Researcher: The target is a nuclear transport factor 2 family protein from the Terrabacteria group.

Target sequence: MTKDEIQQRIRAIYQDILIDLKVECIDDYFATDYTQVTDHDKVDLAGFKAHLSKLKEVVEKLTVESFKDELVDERQRSVFLRYDVKVLKKDGSEGVVEVYAIFKFNEEGKLVSCRELTQESNRDVQGLGSIS

Starting minibinder, 68 residues: SNLSDEEKIIFAEVFEILLNLYEAGEVTLEEMREFFKNNFYSPRFEKGEDYFEELLKDGKFKKRLKKR

Here is the predicted structure of the unmutated complex.
């Protein structure tokens, strides 16, 4: 993947998965051996699907305005992102989660791993997670 | 440093990404330093600058920095 292809793919993933919460699109973007570490919690692809389904039940809206910073290593197919997620839950609670995320793509252009740190402005949104 | 294990891991992974770009001639050491300053010298990453300096002196990374 070139740098531009990586950047286009990650933005498509964020739109379809993080913003639109299209659980049915996960297999189009994520490898079957995908793993994610969020803070100190590790999940596989099935666990990530379950997490996204739970977000769909709890969240009214997620918003990412822009990536505050982005690094792409096209040789390793690695991306670092830093961004805020604004969260509106269906119960009316709101918060902002700051995310530091590293993604890796395999040779097929699918996500194979993510490691992320999250920090919320309040505890009501803790553990909402992102694809990062 | 006072960073958690999880904070150190992601900090070091970002450092390695930047080091790969440095070896490829895409960033300078000063650009690496500025990137960490803008992203990792915040209240979340207390003493992040100290950890950055620690990584610069780490034998694994120090040799790669000197190749340029």
């Amino acid at each position: 993947m070139t740098k531009d292809e990586i950047q286009q793919r990650i933005r498509a993933i964020y739109q379809d998965i993080l913003i639109d919460l299209k659980v049915e699109c996960i297999d189009d973007y994520f490898a079957t051996d995908y793993t994610q570490v969020t803070d100190h919690d590790k999940v596989d692809l099935a666990g990530f699907k379950a997490h996204l389904s739970k977000l769909k039940e709890v969240v009214e809206k997620l918003t990412v305005e822009s990536f505050k910073d982005e690094l792409v290593d096209e040789r390793q197919r690695s991306v670092f992102l830093r961004y805020d997620v604004k969260v509106l839950k269906k119960d009316g609670s709101e918060g902002v989660v700051e995310v530091y995320a590293i993604f890796k793509f395999n040779e097929e252009g699918k996500l194979v791993s993510c490691r992320e740190l999250t920090q919320e402005s309040n505890r009501d949104v803790q553990g909402l997670g992102s694809i990062s | 440093s006072n960073l958690s294990d999880e904070e150190k891991i992601i900090f070091a992974e970002v450092f390695e990404i930047l080091l790969n770009l440095y070896e490829a001639g895409e960033v300078t050491l000063e650009e690496m330093r500025e990137f960490f300053k803008n992203n990792f010298y915040s209240p979340r990453f207390e003493k992040g600058e100290d950890y950055f300096e620690e990584l610069l002196k780490d034998g694994k990374f120090k040799k790669r920095l000197k190749k340029r």

Where do they meet?

Modeller: The binder's first two helices lie against target strands carrying Leu71, Phe80, Tyr100, Ile102 and Leu117, bordered by charged Asp69, Asp73, Arg75 and Arg115. All structures and binding effects here are computed, not measured.

Researcher: Do the binder replacements Ile10→Phe and Leu21→Met undermine what the starting design does well?

Modeller: No, they are predicted to build on it. In the first helix, Phe10 keeps isoleucine's contacts and adds target Phe80, Ala101 and Arg115, while Met21 settles against target Leu71. Either could help through fuller hydrophobic packing. This mutant becomes the reference, the best design so far.

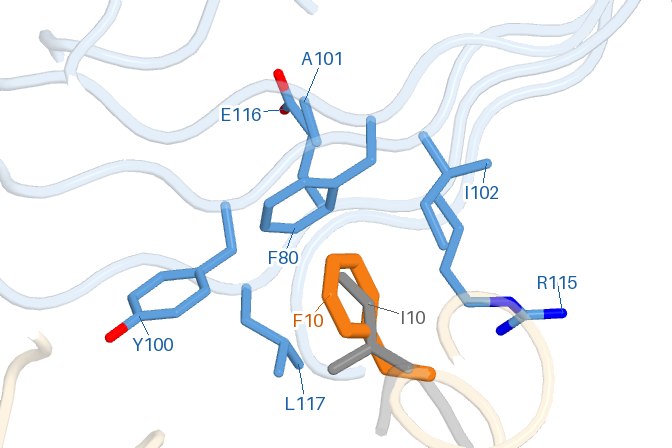
Ile10→Phe near target Phe80, Tyr100 and Ile102, with the old side chain gray, the new orange and target residues blue. These views use one predicted model apiece and draw its polar contacts as dashes; the text follows the consensus of the predictions, so the two can differ.

Researcher: Should I worry that Phe10→Tyr, Leu18→Tyr and Ser42→Arg might wreck binding?

Modeller: Yes, binding is predicted to worsen greatly. Tyr10 loses target Ala101 and Glu116, perhaps because its hydroxyl fits poorly there. Tyr18 still meets target Leu71 and loop position 42 stays peripheral, but either could share the blame. The reference stands.

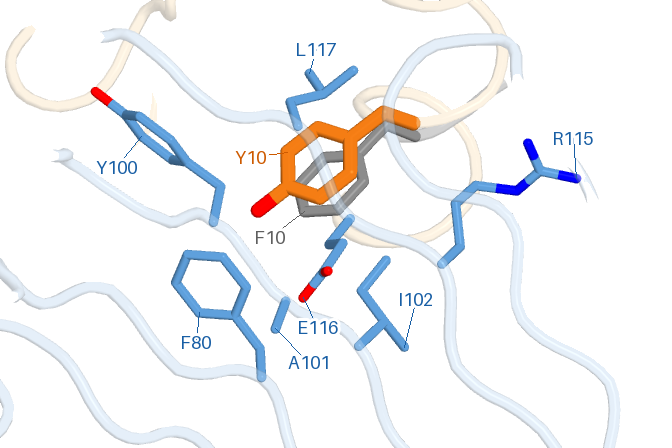
Phe10→Tyr near target Phe80, Ala101 and Glu116.

Researcher: Is the binder worse than the reference after Phe10→Ala and Ile17→Val?

Modeller: Yes, it is modelled to bind worse. Ala10 retains only target Arg115 and Leu117, and Val17 only target Leu71. The smaller side chains probably leave hydrophobic surface uncovered, and neither is kept.

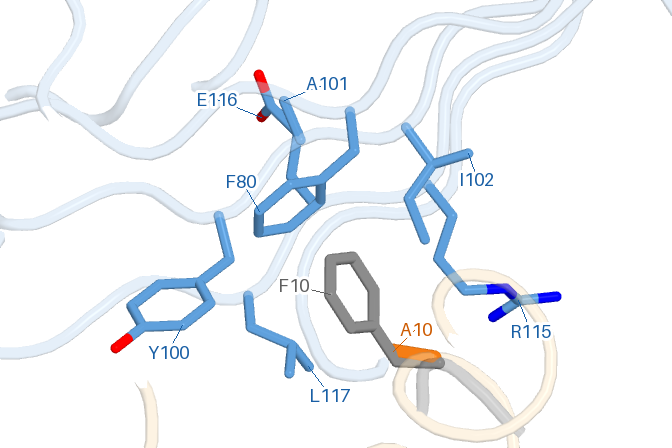
Phe10→Ala near target Phe80, Arg115 and Leu117.

Researcher: Would Ile9→Glu, Asn20→Asp and Met21→Leu help or hurt?

Modeller: Neither, by prediction. Glu9 trades packing against target Arg115 for a salt bridge, and Leu21 still touches target Leu71. Asp20 pairs with target Arg75 and hydrogen-bonds to Gln76, but its hydrogen bond to target Asp73 gives way to a like-charge approach. Gains and costs may cancel, and the reference stays.

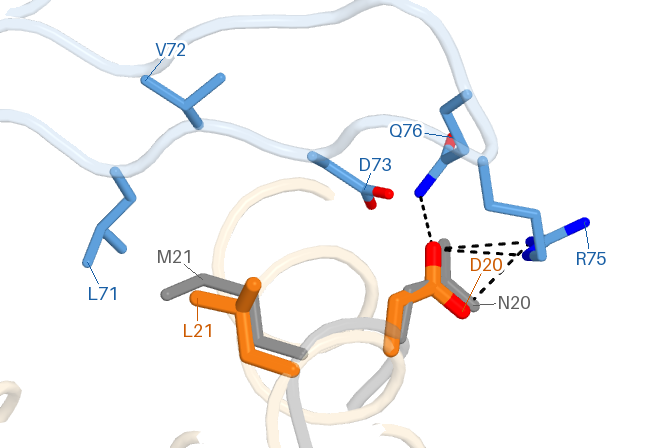
Asn20→Asp and Met21→Leu near target Leu71, Asp73, Arg75 and Gln76.

Researcher: How do Leu18→Tyr and Arg44→Val affect recognition of the target?

Modeller: Predicted recognition suffers, so both are dropped. Loop position 44 loses its hydrogen bond to target Thr118's backbone, while bulkier Tyr18 contacts target Leu71 as leucine does. Their effects cannot be separated.

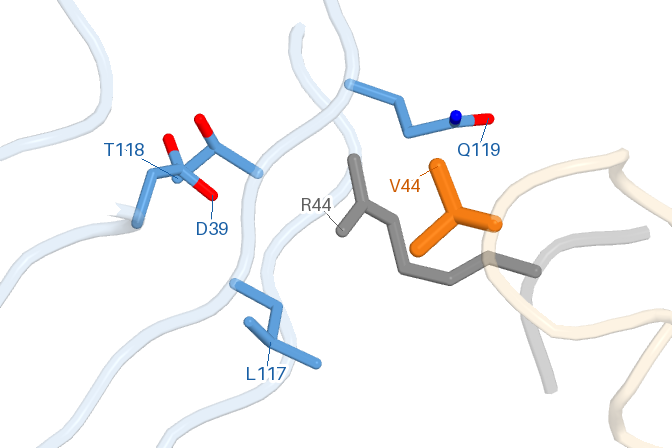
Arg44→Val near target Thr118 and Gln119.

Researcher: Do Arg44→Phe and Phe45→Met undermine the reference?

Modeller: No, the mutant keeps pace in predicted binding, without being adopted. Phe44 exchanges that hydrogen bond for packing against target Gln119, and Met45 lets go of target Tyr100. Neither original loop contact seems indispensable.

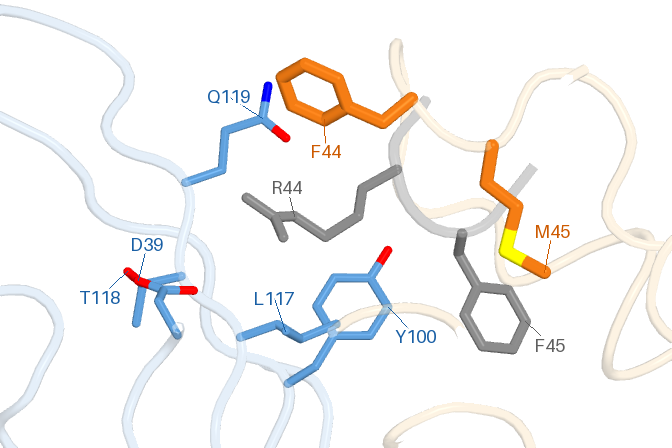
Arg44→Phe and Phe45→Met near target Tyr100, Thr118 and Gln119.

Researcher: Should I worry about binding after Ala24→Glu and Lys47→Gly?

Modeller: No, they are expected to enhance it. Alanine has no stable partner, whereas Glu24 forms a salt bridge from the first helix to target Arg75, a plausible source of the gain. Loop position 47 stays off the interface, though it could act indirectly, and binder Phe40 gains contact with target Phe80 and Tyr100. This is the new reference.

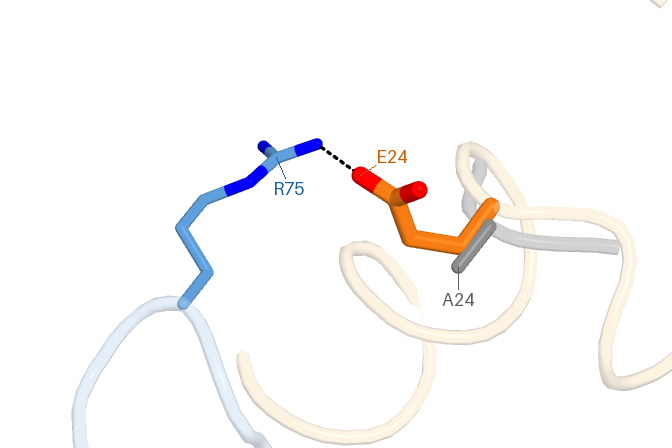
Ala24→Glu near target Arg75.

Researcher: Is it a worse binder after Asn20→Asp, Pro43→Glu and Tyr51→Phe?

Modeller: No, it is predicted to bind better, and all three carry forward. Asp20 swaps hydrogen bonds to target Asp73 and Arg75 for a salt bridge with Arg75 and a hydrogen bond to Gln76. The other two make no lasting target contact. Since the earlier Asp20 mutant only ties, the accompanying residues may matter.

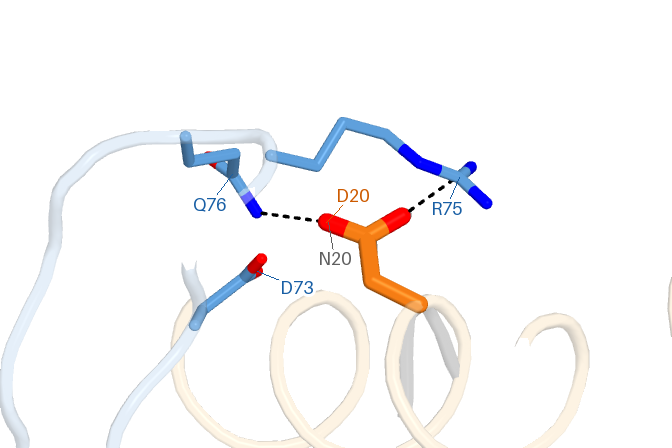
Asn20→Asp near target Asp73, Arg75 and Gln76.

Researcher: Would Phe10→Asp, Glu13→Pro and Glu23→Gln help or hurt?

Modeller: Hurt, severely, in the prediction. This mutant cannot be placed reliably, so its contacts are unknown. Presumably aspartate is costly to bury, proline disrupts the helix, and removing the glutamates forfeits salt bridges to target Arg115 and Arg75. None is kept.

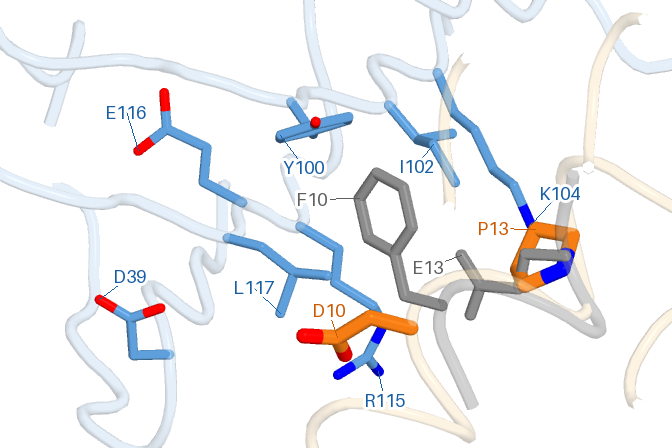
Phe10→Asp and Glu13→Pro, laid onto the reference's pose, near target Tyr100, Ile102 and Arg115.

Researcher: Can you explain what Asp5→Glu, Phe11→Leu and Ile17→Met do to recognition?

Modeller: Modelled recognition improves, making this the reference. Met17 keeps target Leu71 and Asp73 and also reaches Ser78, Val79 and Phe80. Its longer, flexible chain may explain the gain, since binder Glu5 and Leu11 have no steady partners and binder Arg44 loses contacts.

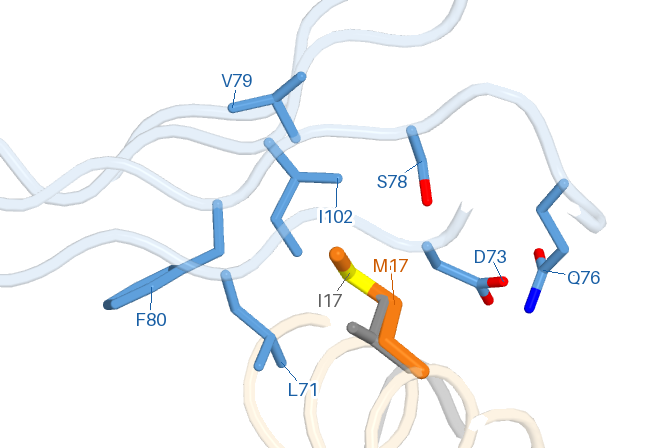
Ile17→Met near target Leu71, Ser78, Val79 and Phe80.

Researcher: Do Asp20→Glu, Phe35→Asp and Asn39→Lys undermine what the reference does well?

Modeller: Yes, they weaken predicted binding and are dropped. In the second helix, Asp35 gives up packing against target Asp69, Leu71 and Phe80 and sets a like charge beside Asp69. Lys39 forms a salt bridge with that aspartate but loses hydrogen bonding to target Arg82. Glu20 loses target Arg75. Together the losses apparently outweigh the new bridge.

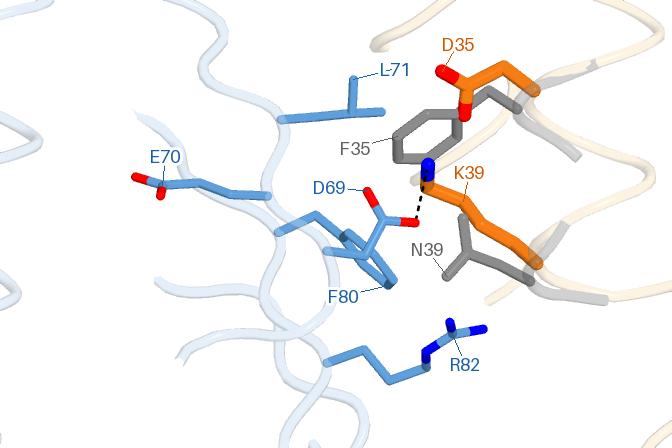
Asn39→Lys and Phe35→Asp near target Asp69, Leu71, Phe80 and Arg82.

Researcher: Need I worry about Glu13→Asp and Glu26→Lys?

Modeller: No, computed binding seems unchanged, and the reference stays. Shorter Asp13 loses the salt bridge to target Arg115, while loop position 26 switches partners from target Lys3 to Glu74. These charge pairs appear adaptable.

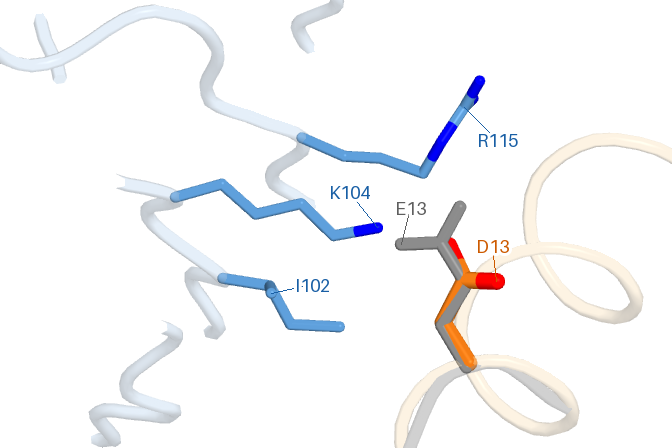
Glu13→Asp near target Ile102 and Arg115.

Researcher: Is the binder worse after Glu16→Ser, Leu18→Ala and Asp20→Ile?

Modeller: Yes, it is expected to bind worse. Ile20 touches target Arg75 and Gln76 but cannot make aspartate's polar bonds, and binder Glu23 also loses its bridge to Arg75. Ala18 scarcely reaches target Leu71, while position 16 is marginal either way. The reference stands.

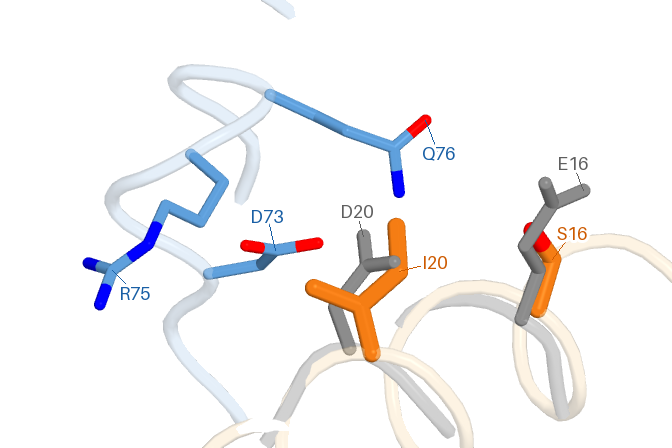
Asp20→Ile and Glu16→Ser near target Asp73, Arg75 and Gln76.

Researcher: Would Asp20→Thr and Arg44→Asn help or hurt?

Modeller: Hurt, according to the prediction, so neither stays. Thr20 rests against target Asp73 and Arg75, but the salt bridges from binder positions 20 and 23 vanish, as does the hydrogen bond to target Gln76. Asn44 only grazes target Gln119. Lost charge pairing is a likely contributor.

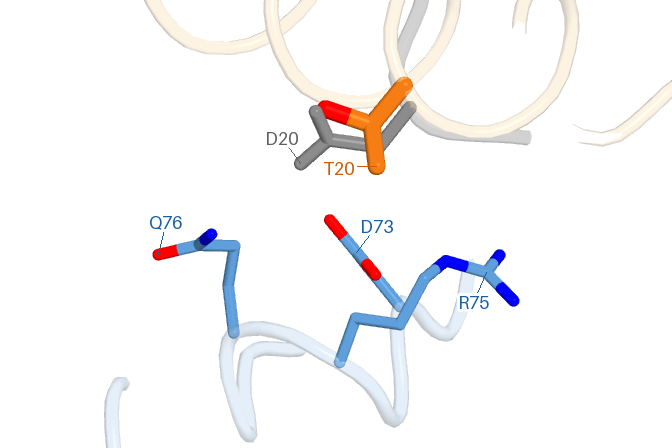
Asp20→Thr near target Asp73, Arg75 and Gln76.

Researcher: I wonder how recognition responds to Phe10→Trp and Arg64→Glu.

Modeller: Predicted recognition suffers greatly, and both are dropped. Trp10 keeps most of phenylalanine's contacts, losing target Glu116 but hydrogen-bonding to target Arg115's backbone. Binder Glu7 loses target Leu117, while Glu64, in the fourth helix, removes a like charge near target Arg75. These contacts don't explain so large a drop; tryptophan may be too bulky.

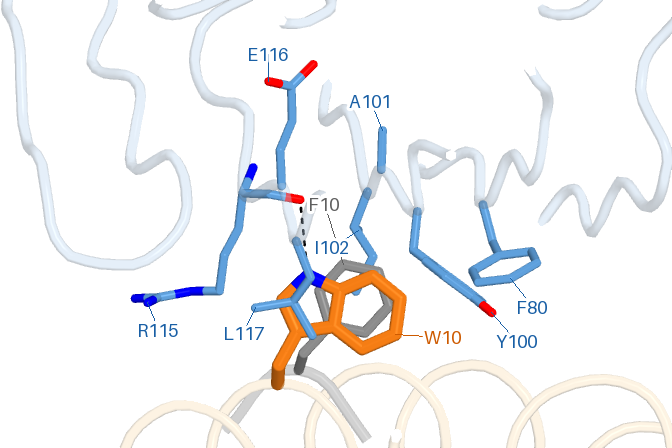
Phe10→Trp near target Phe80, Arg115, Glu116 and Leu117.

Researcher: Do Met17→Ile and Met21→Leu undermine the reference?

Modeller: No, predicted binding keeps pace, though neither is adopted. Ile17 loses target Ser78, Val79 and Phe80, and Leu21 only brushes target Leu71. The contacts don't account for the tie, which cautions against crediting either methionine with earlier gains.

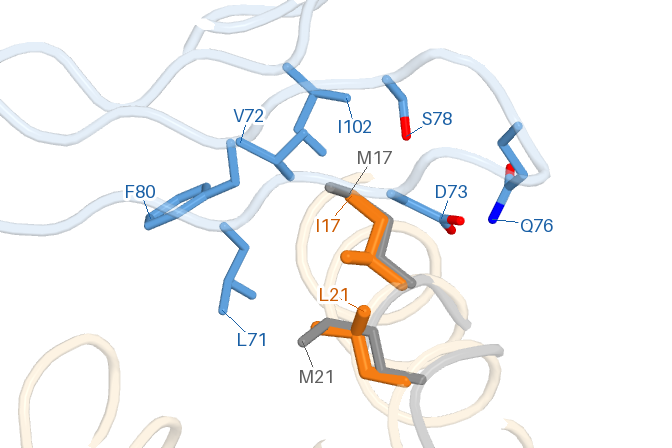
Met17→Ile and Met21→Leu near target Leu71, Asp73, Ser78 and Phe80.

Researcher: Which design is best overall?

Modeller: The current reference, which is predicted to bind far better than the start. It carries Asp5→Glu, Ile10→Phe, Phe11→Leu, Ile17→Met, Asn20→Asp, Leu21→Met, Ala24→Glu, Pro43→Glu, Lys47→Gly and Tyr51→Phe.

Final sequence: SNLSEEEKIFLAEVFEMLLDMYEEGEVTLEEMREFFKNNFYSERFEGGEDFFEELLKDGKFKKRLKKR

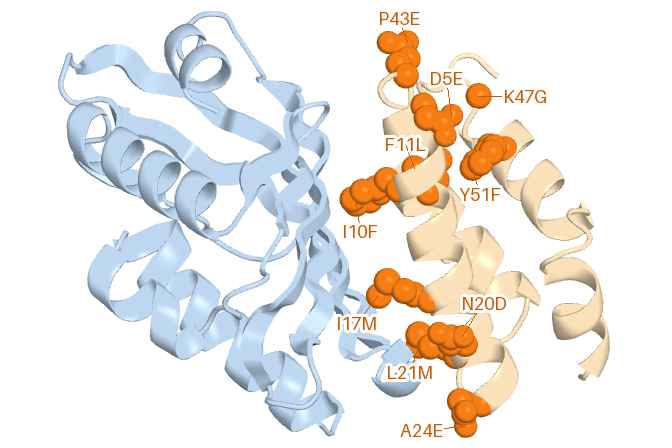
The final complex, with the target pale blue, the binder pale orange and side chains that differ from the start as orange spheres.

Researcher: What does this target want from a binder?

Modeller: With replacements always grouped, individual preferences are inferences. The predictions favor phenylalanine at binder position 10, against target Phe80, Tyr100 and Ile102, supported by the binder's hydrophobic Leu18 and Phe35 around target Leu71. Positions 17 and 21 accept methionines, or isoleucine and leucine respectively. Near target Arg75, the predictions favor acids: aspartate at 20 and glutamates at 23 and 24. They disfavor tiny, acidic or larger aromatic side chains at 10, tyrosine or alanine at 18, losing Asp20's salt bridge, and an acid at 35 beside target Asp69.